Side-chain substitutions in a minibinder against a MaoC-like protein

The target is a MaoC-like domain-containing protein from Hyphomicrobiales.

Target sequence: MSVFTGAEFHKQGIHTVRSIALKAGLKDCIAQGMMESCWASEYLTRLFGESFLSTGKHFTTYLSPVYPRDTITIEGEVVGSVSENGKVRVEVEYWLLNQDGVTTAVGHGSSLL

Starting binder: MRQRETLLFEDRNGRRRRVDIEIIEEERVYRLRLVIRNLEAPDQEPFEAEFIFNKSWFDPQEVRIFALEYLSLAQGLRLLPQ

Folding the sequences together gives this model.
Amino acid sequence: MSVFTGAEFHKQGIHTVRSIALKAGLKDCIAQGMMESCWASEYLTRLFGESFLSTGKHFTTYLSPVYPRDTITIEGEVVGSVSENGKVRVEVEYWLLNQDGVTTAVGHGSSLL
Amino acid sequence: MRQRETLLFEDRNGRRRRVDIEIIEEERVYRLRLVIRNLEAPDQEPFEAEFIFNKSWFDPQEVRIFALEYLSLAQGLRLLPQ
């Protein structure tokens, strides 16, 4: 999985320049949420299989910054299901945790079974 | 403020996908909405995604770059000439 490359037009921003990130009140340059959503997409794809890429829904809210050397773990659980056009849509909630147990993002996804 | 964009992509099987990208500015966040439609199966419900970005950390160009990279990396789509 490639690292977010917003650096090409944001070399002088909070994602690529430490001094600017520190002035904004952050500990270091932060990775954009792209990495987290790609990891969440992989998690949901493993759960639902190919159906996720065609019938899926994917929602993420970013709660706190993720820094380049953070370790992120994804956890999730099935929270319900609904009938949709004679099929069943299964809903999953998930969250991303850093190495300190801080939740950095929360989201949910669904797919038809 | 609302920015809207429709682009054509090709998936890994060579099928055409139409993606609607919408960036909505709210008081404290940017809301990114993506709707991915399979043009070769129009009766199929689209893939939908929504991502919320704190305006303190992101600007609209970064949100748009996120959208394009998500479509490429997470969805396996390749942008077609428009």
């Amino acid at each position: 999985m490639s690292v977010f490359t917003g650096a090409e037009f944001h070399k002088q921003g909070i994602h690529t320049v430490r001094s600017i990130a520190l002035k904004a009140g952050l500990k270091d340059c932060i990775a954009q949420g792209m990495m987290e959503s790609c990891w969440a997409s992989e998690y949901l794809t493993r759960l639902f299989g190919e159906s996720f890429l065609s019938t899926g829904k994917h929602f993420t809210t970013y709660l706190s910054p993720v820094y380049p050397r953070d370790t992120i773990t994804i956890e999730g659980e099935v929270v319900g299901s609904v009938s949709e056009n004679g099929k069943v849509r299964v809903e999953v909630e998930y969250w991303l945790l850093n190495q300190d147990g801080v939740t950095t993002a929360v989201g949910h996804g669904s797919s038809l079974l | 403020m609302r920015q809207r964009e429709t682009l054509l992509f090709e998936d890994r099987n060579g099928r055409r996908r139409r993606v609607d990208i919408e960036i909505i500015e709210e008081e404290r966040v940017y809301r990114l909405r993506l709707v991915i439609r399979n043009l070769e199966a129009p009766d199929q419900e689209p893939f939908e995604a929504e991502f919320i970005f704190n305006k303190s950390w992101f600007d609209p160009q970064e949100v748009r770059i996120f959208a394009l990279e998500y479509l490429s990396l997470a969805q396996g789509l390749r942008l077609l000439p428009q």

Every structure and binding outcome here is computed, and none has been measured.

The first variant, F47R+W57Y, is predicted to perform worse than the starting binder and yields no reliable docked structure. Originally, binder Phe47 on strand 4 rests against target Phe52, Gly56 and His58, while binder Trp57, in a loop, covers target Leu63, Ser64 and Pro65. A charge at the first site or a smaller ring at the second could spoil this packing. The start remains the parent sequence, the best design so far and the basis for the next variant.

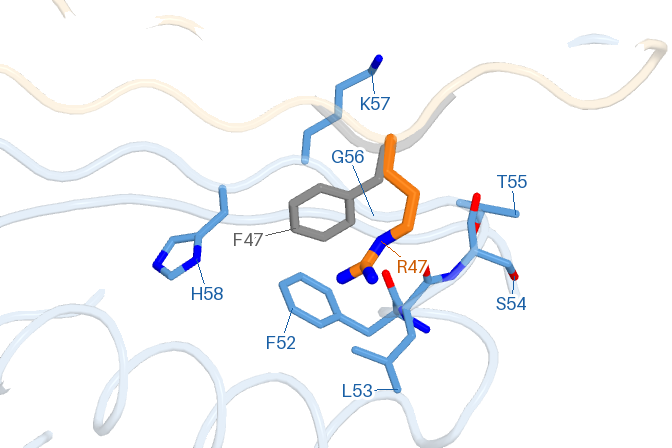
F47R laid onto the earlier pose near target Phe52, Gly56 and His58, with the old side chain gray, the new one orange and target residues blue. Dashes in these pictures mark polar contacts in a single prediction; a bond that most other predictions lack is treated as absent in the text.

The predicted effect of E45R+E48N is a reduction in binding. In the parent, loop residue Glu45 sits near the like charge of target Glu84, and strand residue Glu48 forms a salt bridge with target Lys57 and backbone hydrogen bonds with target Gly56 and His58. The variant cannot be placed with confidence, so the cause is unclear.

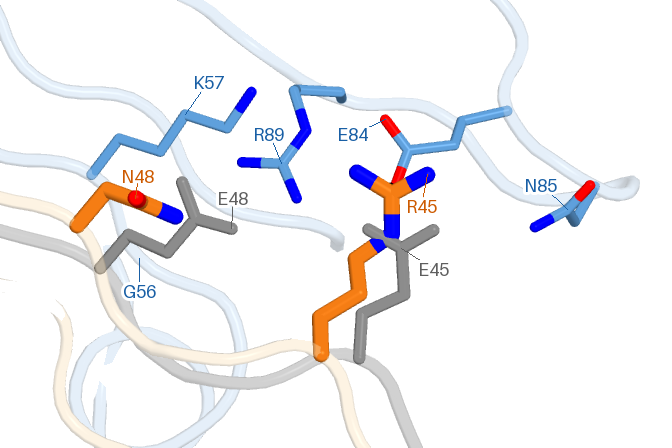
E45R+E48N near target Lys57, Glu84 and Arg89.

With E45L alone, predicted affinity is preserved. Leucine removes the negative charge beside target Glu84 but only grazes that residue and Ser54. The repulsion apparently costs little, and the parent sequence stays.

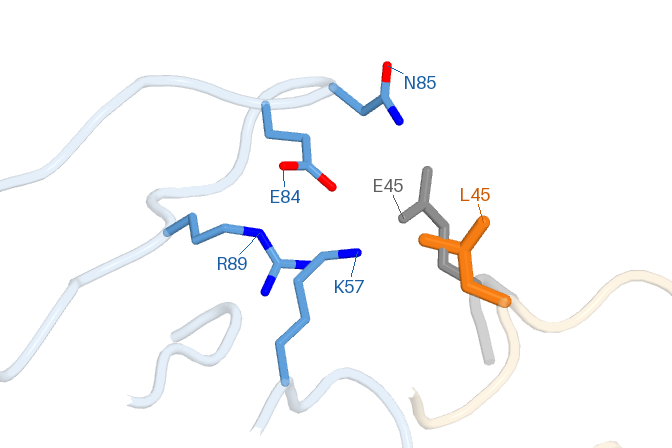
E45L near target Lys57, Glu84 and Arg89.

After F47H+Y70A, the binder is expected to hold the target more loosely, and its placement becomes uncertain. The parent's Tyr70, on helix 1, lies against target Ser37 and His58 and hydrogen bonds to the latter. Alanine removes that ring and hydroxyl, while histidine makes binder position 47 more polar. Either could be responsible.

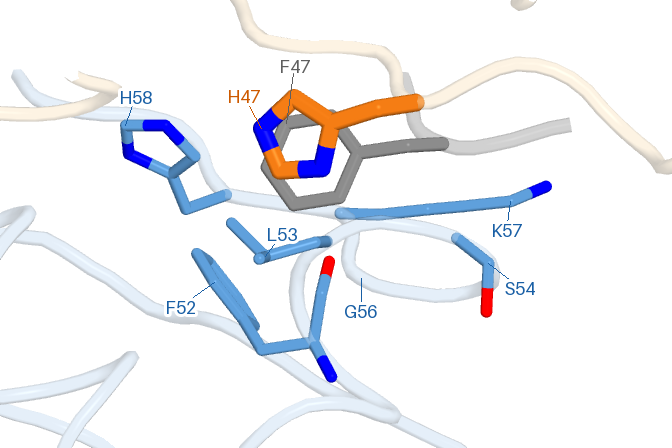
F47H near target Phe52, Gly56 and His58.

The modelled interface for F53I is far better than the parent's. Old and new side chains on strand 4 both touch target Tyr62, but binder Trp57 now reaches Tyr62 too, and binder Glu62 meets target Leu26. The smaller, branched isoleucine may let its neighbours settle closer to the target. This variant becomes the parent sequence.

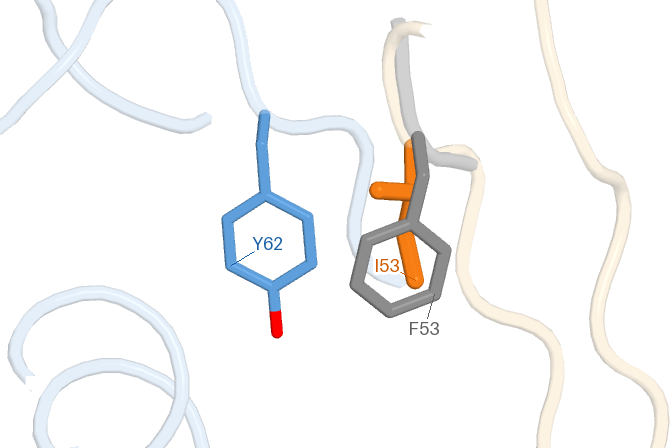
F53I beside target Tyr62, with the old binder laid onto the new pose.

The E45P+R64K form is predicted to perform on a par with the new parent. Proline removes the loop's charge near target Glu84 and leans on target Thr55, while helix position 64 makes no lasting contact as arginine or lysine. Both sites appear tolerant, and neither substitution is kept.

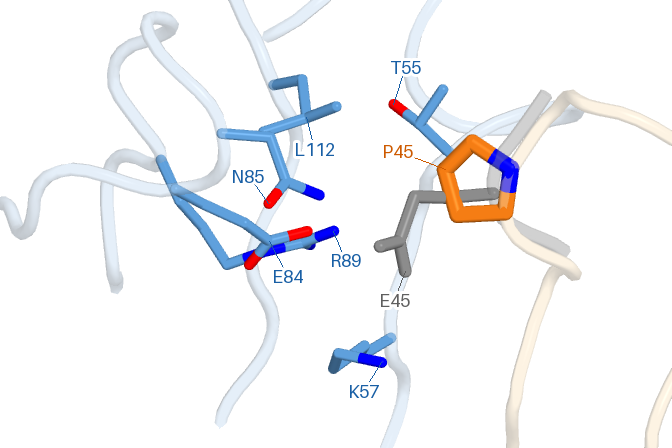
E45P near target Thr55, Glu84 and Arg89.

The computed effect of E48Q on binding is neutral. Glutamine gives up the salt bridge to target Lys57 but retains the backbone hydrogen bonds to target Gly56 and His58, suggesting that strand pairing matters more here than charge. The parent keeps Glu48.

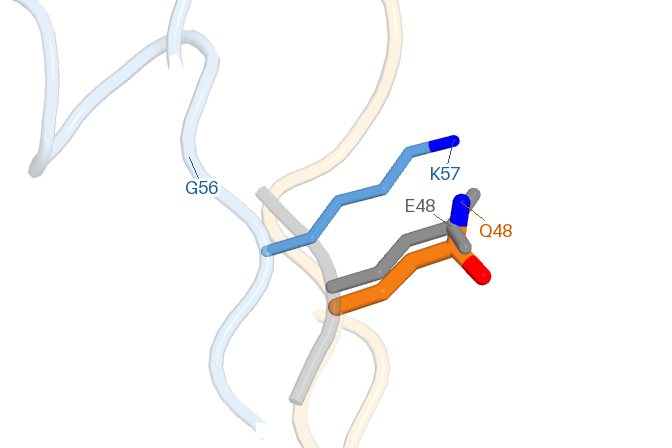
E48Q beside target Gly56 and Lys57.

Where F47L+E69Y is made, predicted affinity falls sharply. The parent's Phe47 spans target Phe52, Leu53, Gly56 and His58, whereas leucine reaches only Leu53. On the binder's helix, Tyr69 keeps glutamate's contact with target Met34 and adds Ile20. Lost aromatic packing at 47 is a plausible cause, though the pair leaves this unresolved.

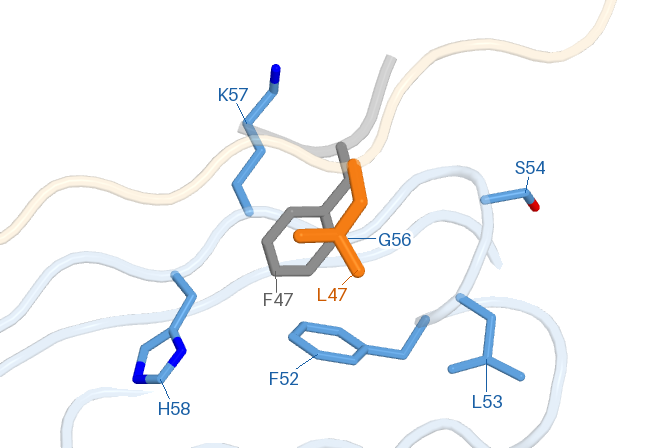
F47L near target Phe52, Leu53, Gly56 and His58.

After F58A, the binder is expected to hold on more tightly. This loop position touches target Ile30 with either side chain. With alanine, binder Trp57 gains target Cys29, and binder Phe66 meets Ile30 as binder Glu62 leaves it. Trimming the ring perhaps makes room for those other aromatics. F58A joins F53I in the parent sequence.

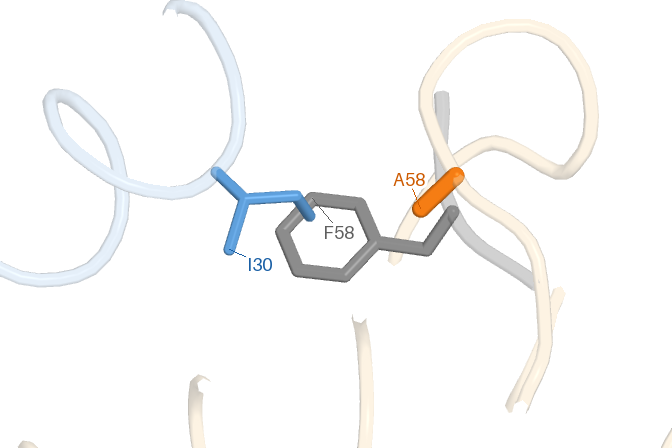
F58A beside target Ile30.

The modelled interface for I65D is worse than the parent's. Neither residue at this helix position contacts the target steadily, but binder Glu62 loses its packing against target Lys27. The effect may be indirect, since aspartate suits helices poorly and adds a negative charge one turn from Glu62.

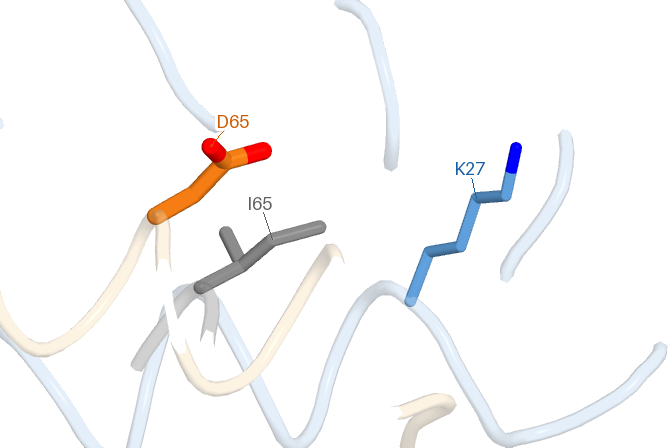
I65D near target Lys27.

The A74L form is predicted to perform far worse than the parent. Binder Ala74, on helix 1, fits against target Cys38. Leucine also reaches target Ser37, but binder Tyr70 loses its packing on Ser37 and His58, and binder Phe47 leaves His58 too. The larger side chain seems to wedge the surfaces apart.

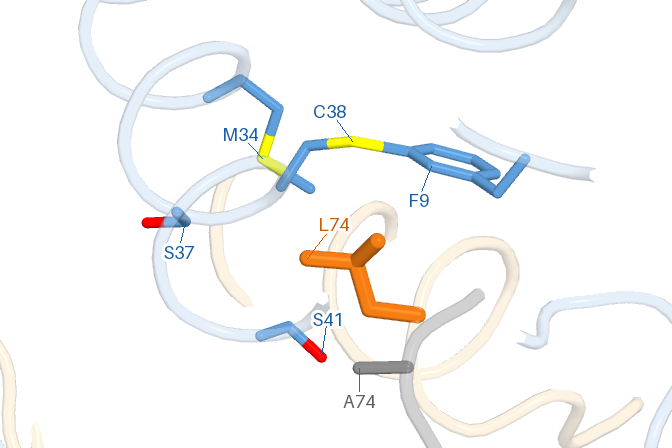
A74L near target Met34, Ser37, Cys38 and Ser41.

The computed effect of E50R+F66L is a large reduction in binding. On the binder's strand, Arg50 preserves the backbone bonds to target His58 and Thr60 and the contact with Phe59. On its helix, Phe66 had covered target Ile30, Gly33, Met34 and Tyr62, while leucine meets only Gln32 and Met34. This points toward position 66, without clearing the charge reversal.

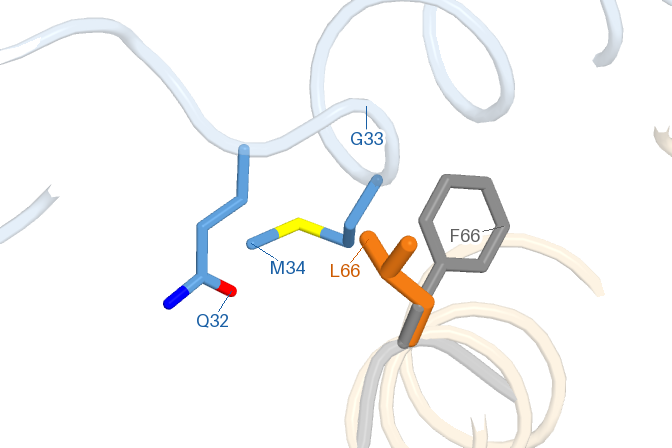
F66L near target Gln32, Gly33 and Met34, with the old binder laid onto the new pose.

With F66I alone, predicted affinity drops. Isoleucine retains only target Met34, and binder Ala58 and Glu62 lose their packing on target Ile30 and Lys27, respectively. A flat ring probably lies across target Gly33, which has no side chain, in a way that neither branched replacement can.

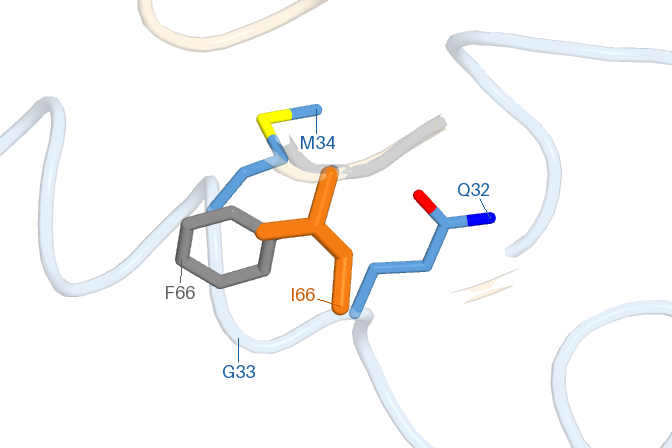
F66I near target Gln32, Gly33 and Met34, with the old binder laid onto the new pose.

After W57H, the binder is expected to grip more loosely. Tryptophan stretches across target Cys29 and Tyr62 through Pro65, but histidine touches just Pro65. The smaller, more polar ring appears unable to cover so broad a patch.

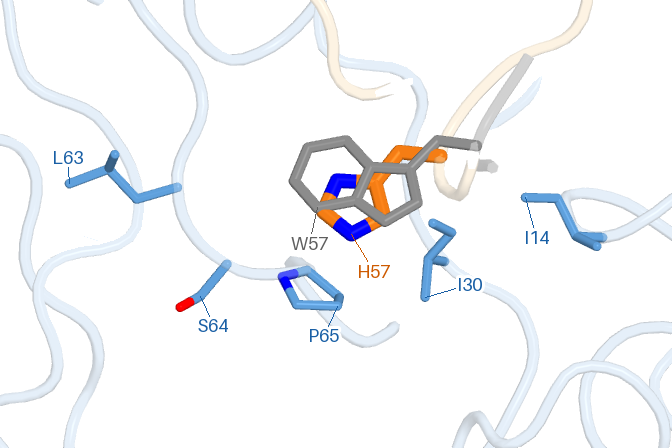
W57H near target Leu63, Ser64 and Pro65, with the old binder laid onto the new pose.

The modelled interface for I52H is about equal to the parent's. Histidine keeps this strand position's contact with target Thr61 and backbone bond to Thr60, adds Phe59 and loses the bond to Tyr62. Elsewhere, binder Glu48 loses its salt bridge and binder Trp57 leaves target Ser64 and Pro65. The contacts do not explain why this costs so little. The parent keeps Ile52.

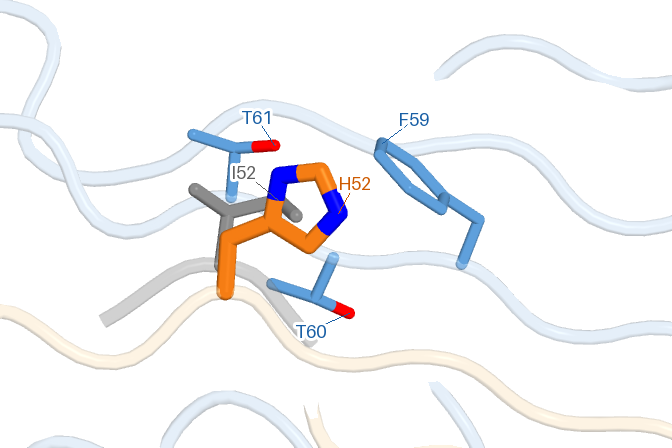
I52H beside target Phe59, Thr60 and Thr61.

The F51L form is predicted to perform far worse than the parent. From strand 4, binder Phe51 lies across target His58, Thr60 and Tyr62, and leucine retains only Thr60. Binder Phe47, Trp57 and Ala58 also lose contacts, suggesting that this ring helps seat both the strand and the following loop.

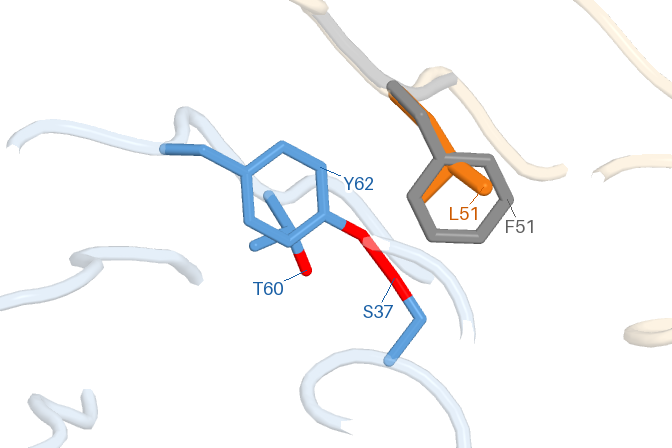
F51L near target Ser37, Thr60 and Tyr62, with the old binder laid onto the new pose.

The predicted effect of N54P+E69L on binding is an improvement. Binder Asn54 had no steady contact, and proline only brushes target Tyr62. On the binder's helix, Leu69 keeps target Met34 and adds Ala21, although binder Tyr70 leaves target Ser37. Leucine plausibly suits these nonpolar neighbours better than glutamate, and proline may stiffen the strand's end, but neither is tested alone. Both are carried forward.

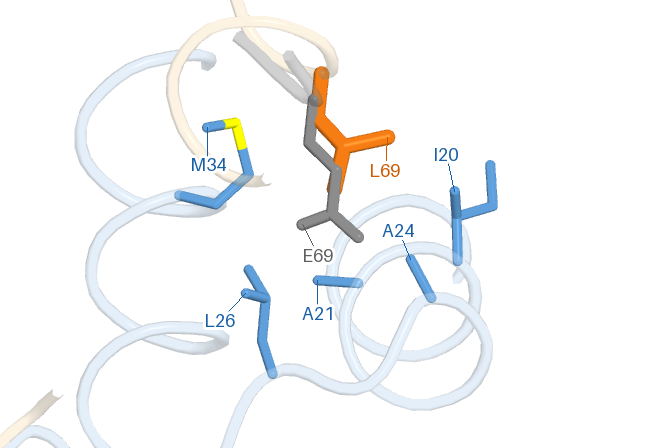
E69L near target Ile20, Ala21 and Met34.

The best design overall is F53I+N54P+F58A+E69L, which has a confidently modelled interface and is predicted to bind far better than the start.

Final binder: MRQRETLLFEDRNGRRRRVDIEIIEEERVYRLRLVIRNLEAPDQEPFEAEFIIPKSWADPQEVRIFALLYLSLAQGLRLLPQ

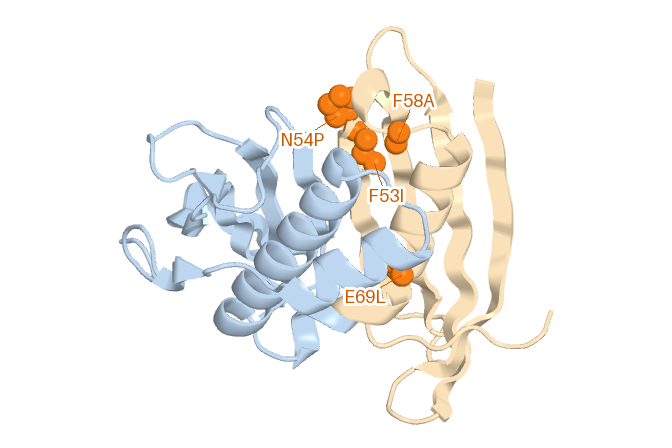
The final complex, with the target pale blue, the binder pale orange and side chains that differ from the start as orange spheres.

The predictions favor a binder whose strand pairs through residues 48, 50 and 52 with the target backbone from Gly56 to Tyr62, with large aromatics around that pairing. Single substitutions support binder Phe51 over the target's strand, Trp57 between target Cys29 and Pro65, and Phe66 over target Gly33 and Met34. Binder Phe47 and Tyr70, both against target His58, also look worth keeping, though their evidence comes from paired substitutions.

Beside these rings, the predictions favor smaller nonpolar residues on the binder: isoleucine at 53 and alanine at 58 and 74. Leucine at 69, facing target Ala21 and Met34, is favored together with proline at 54. Removing the charge at binder position 45 or 48 alone changes little. The changes to avoid are shrinking the anchoring aromatics, adding bulk at 74 and placing aspartate at helix position 65.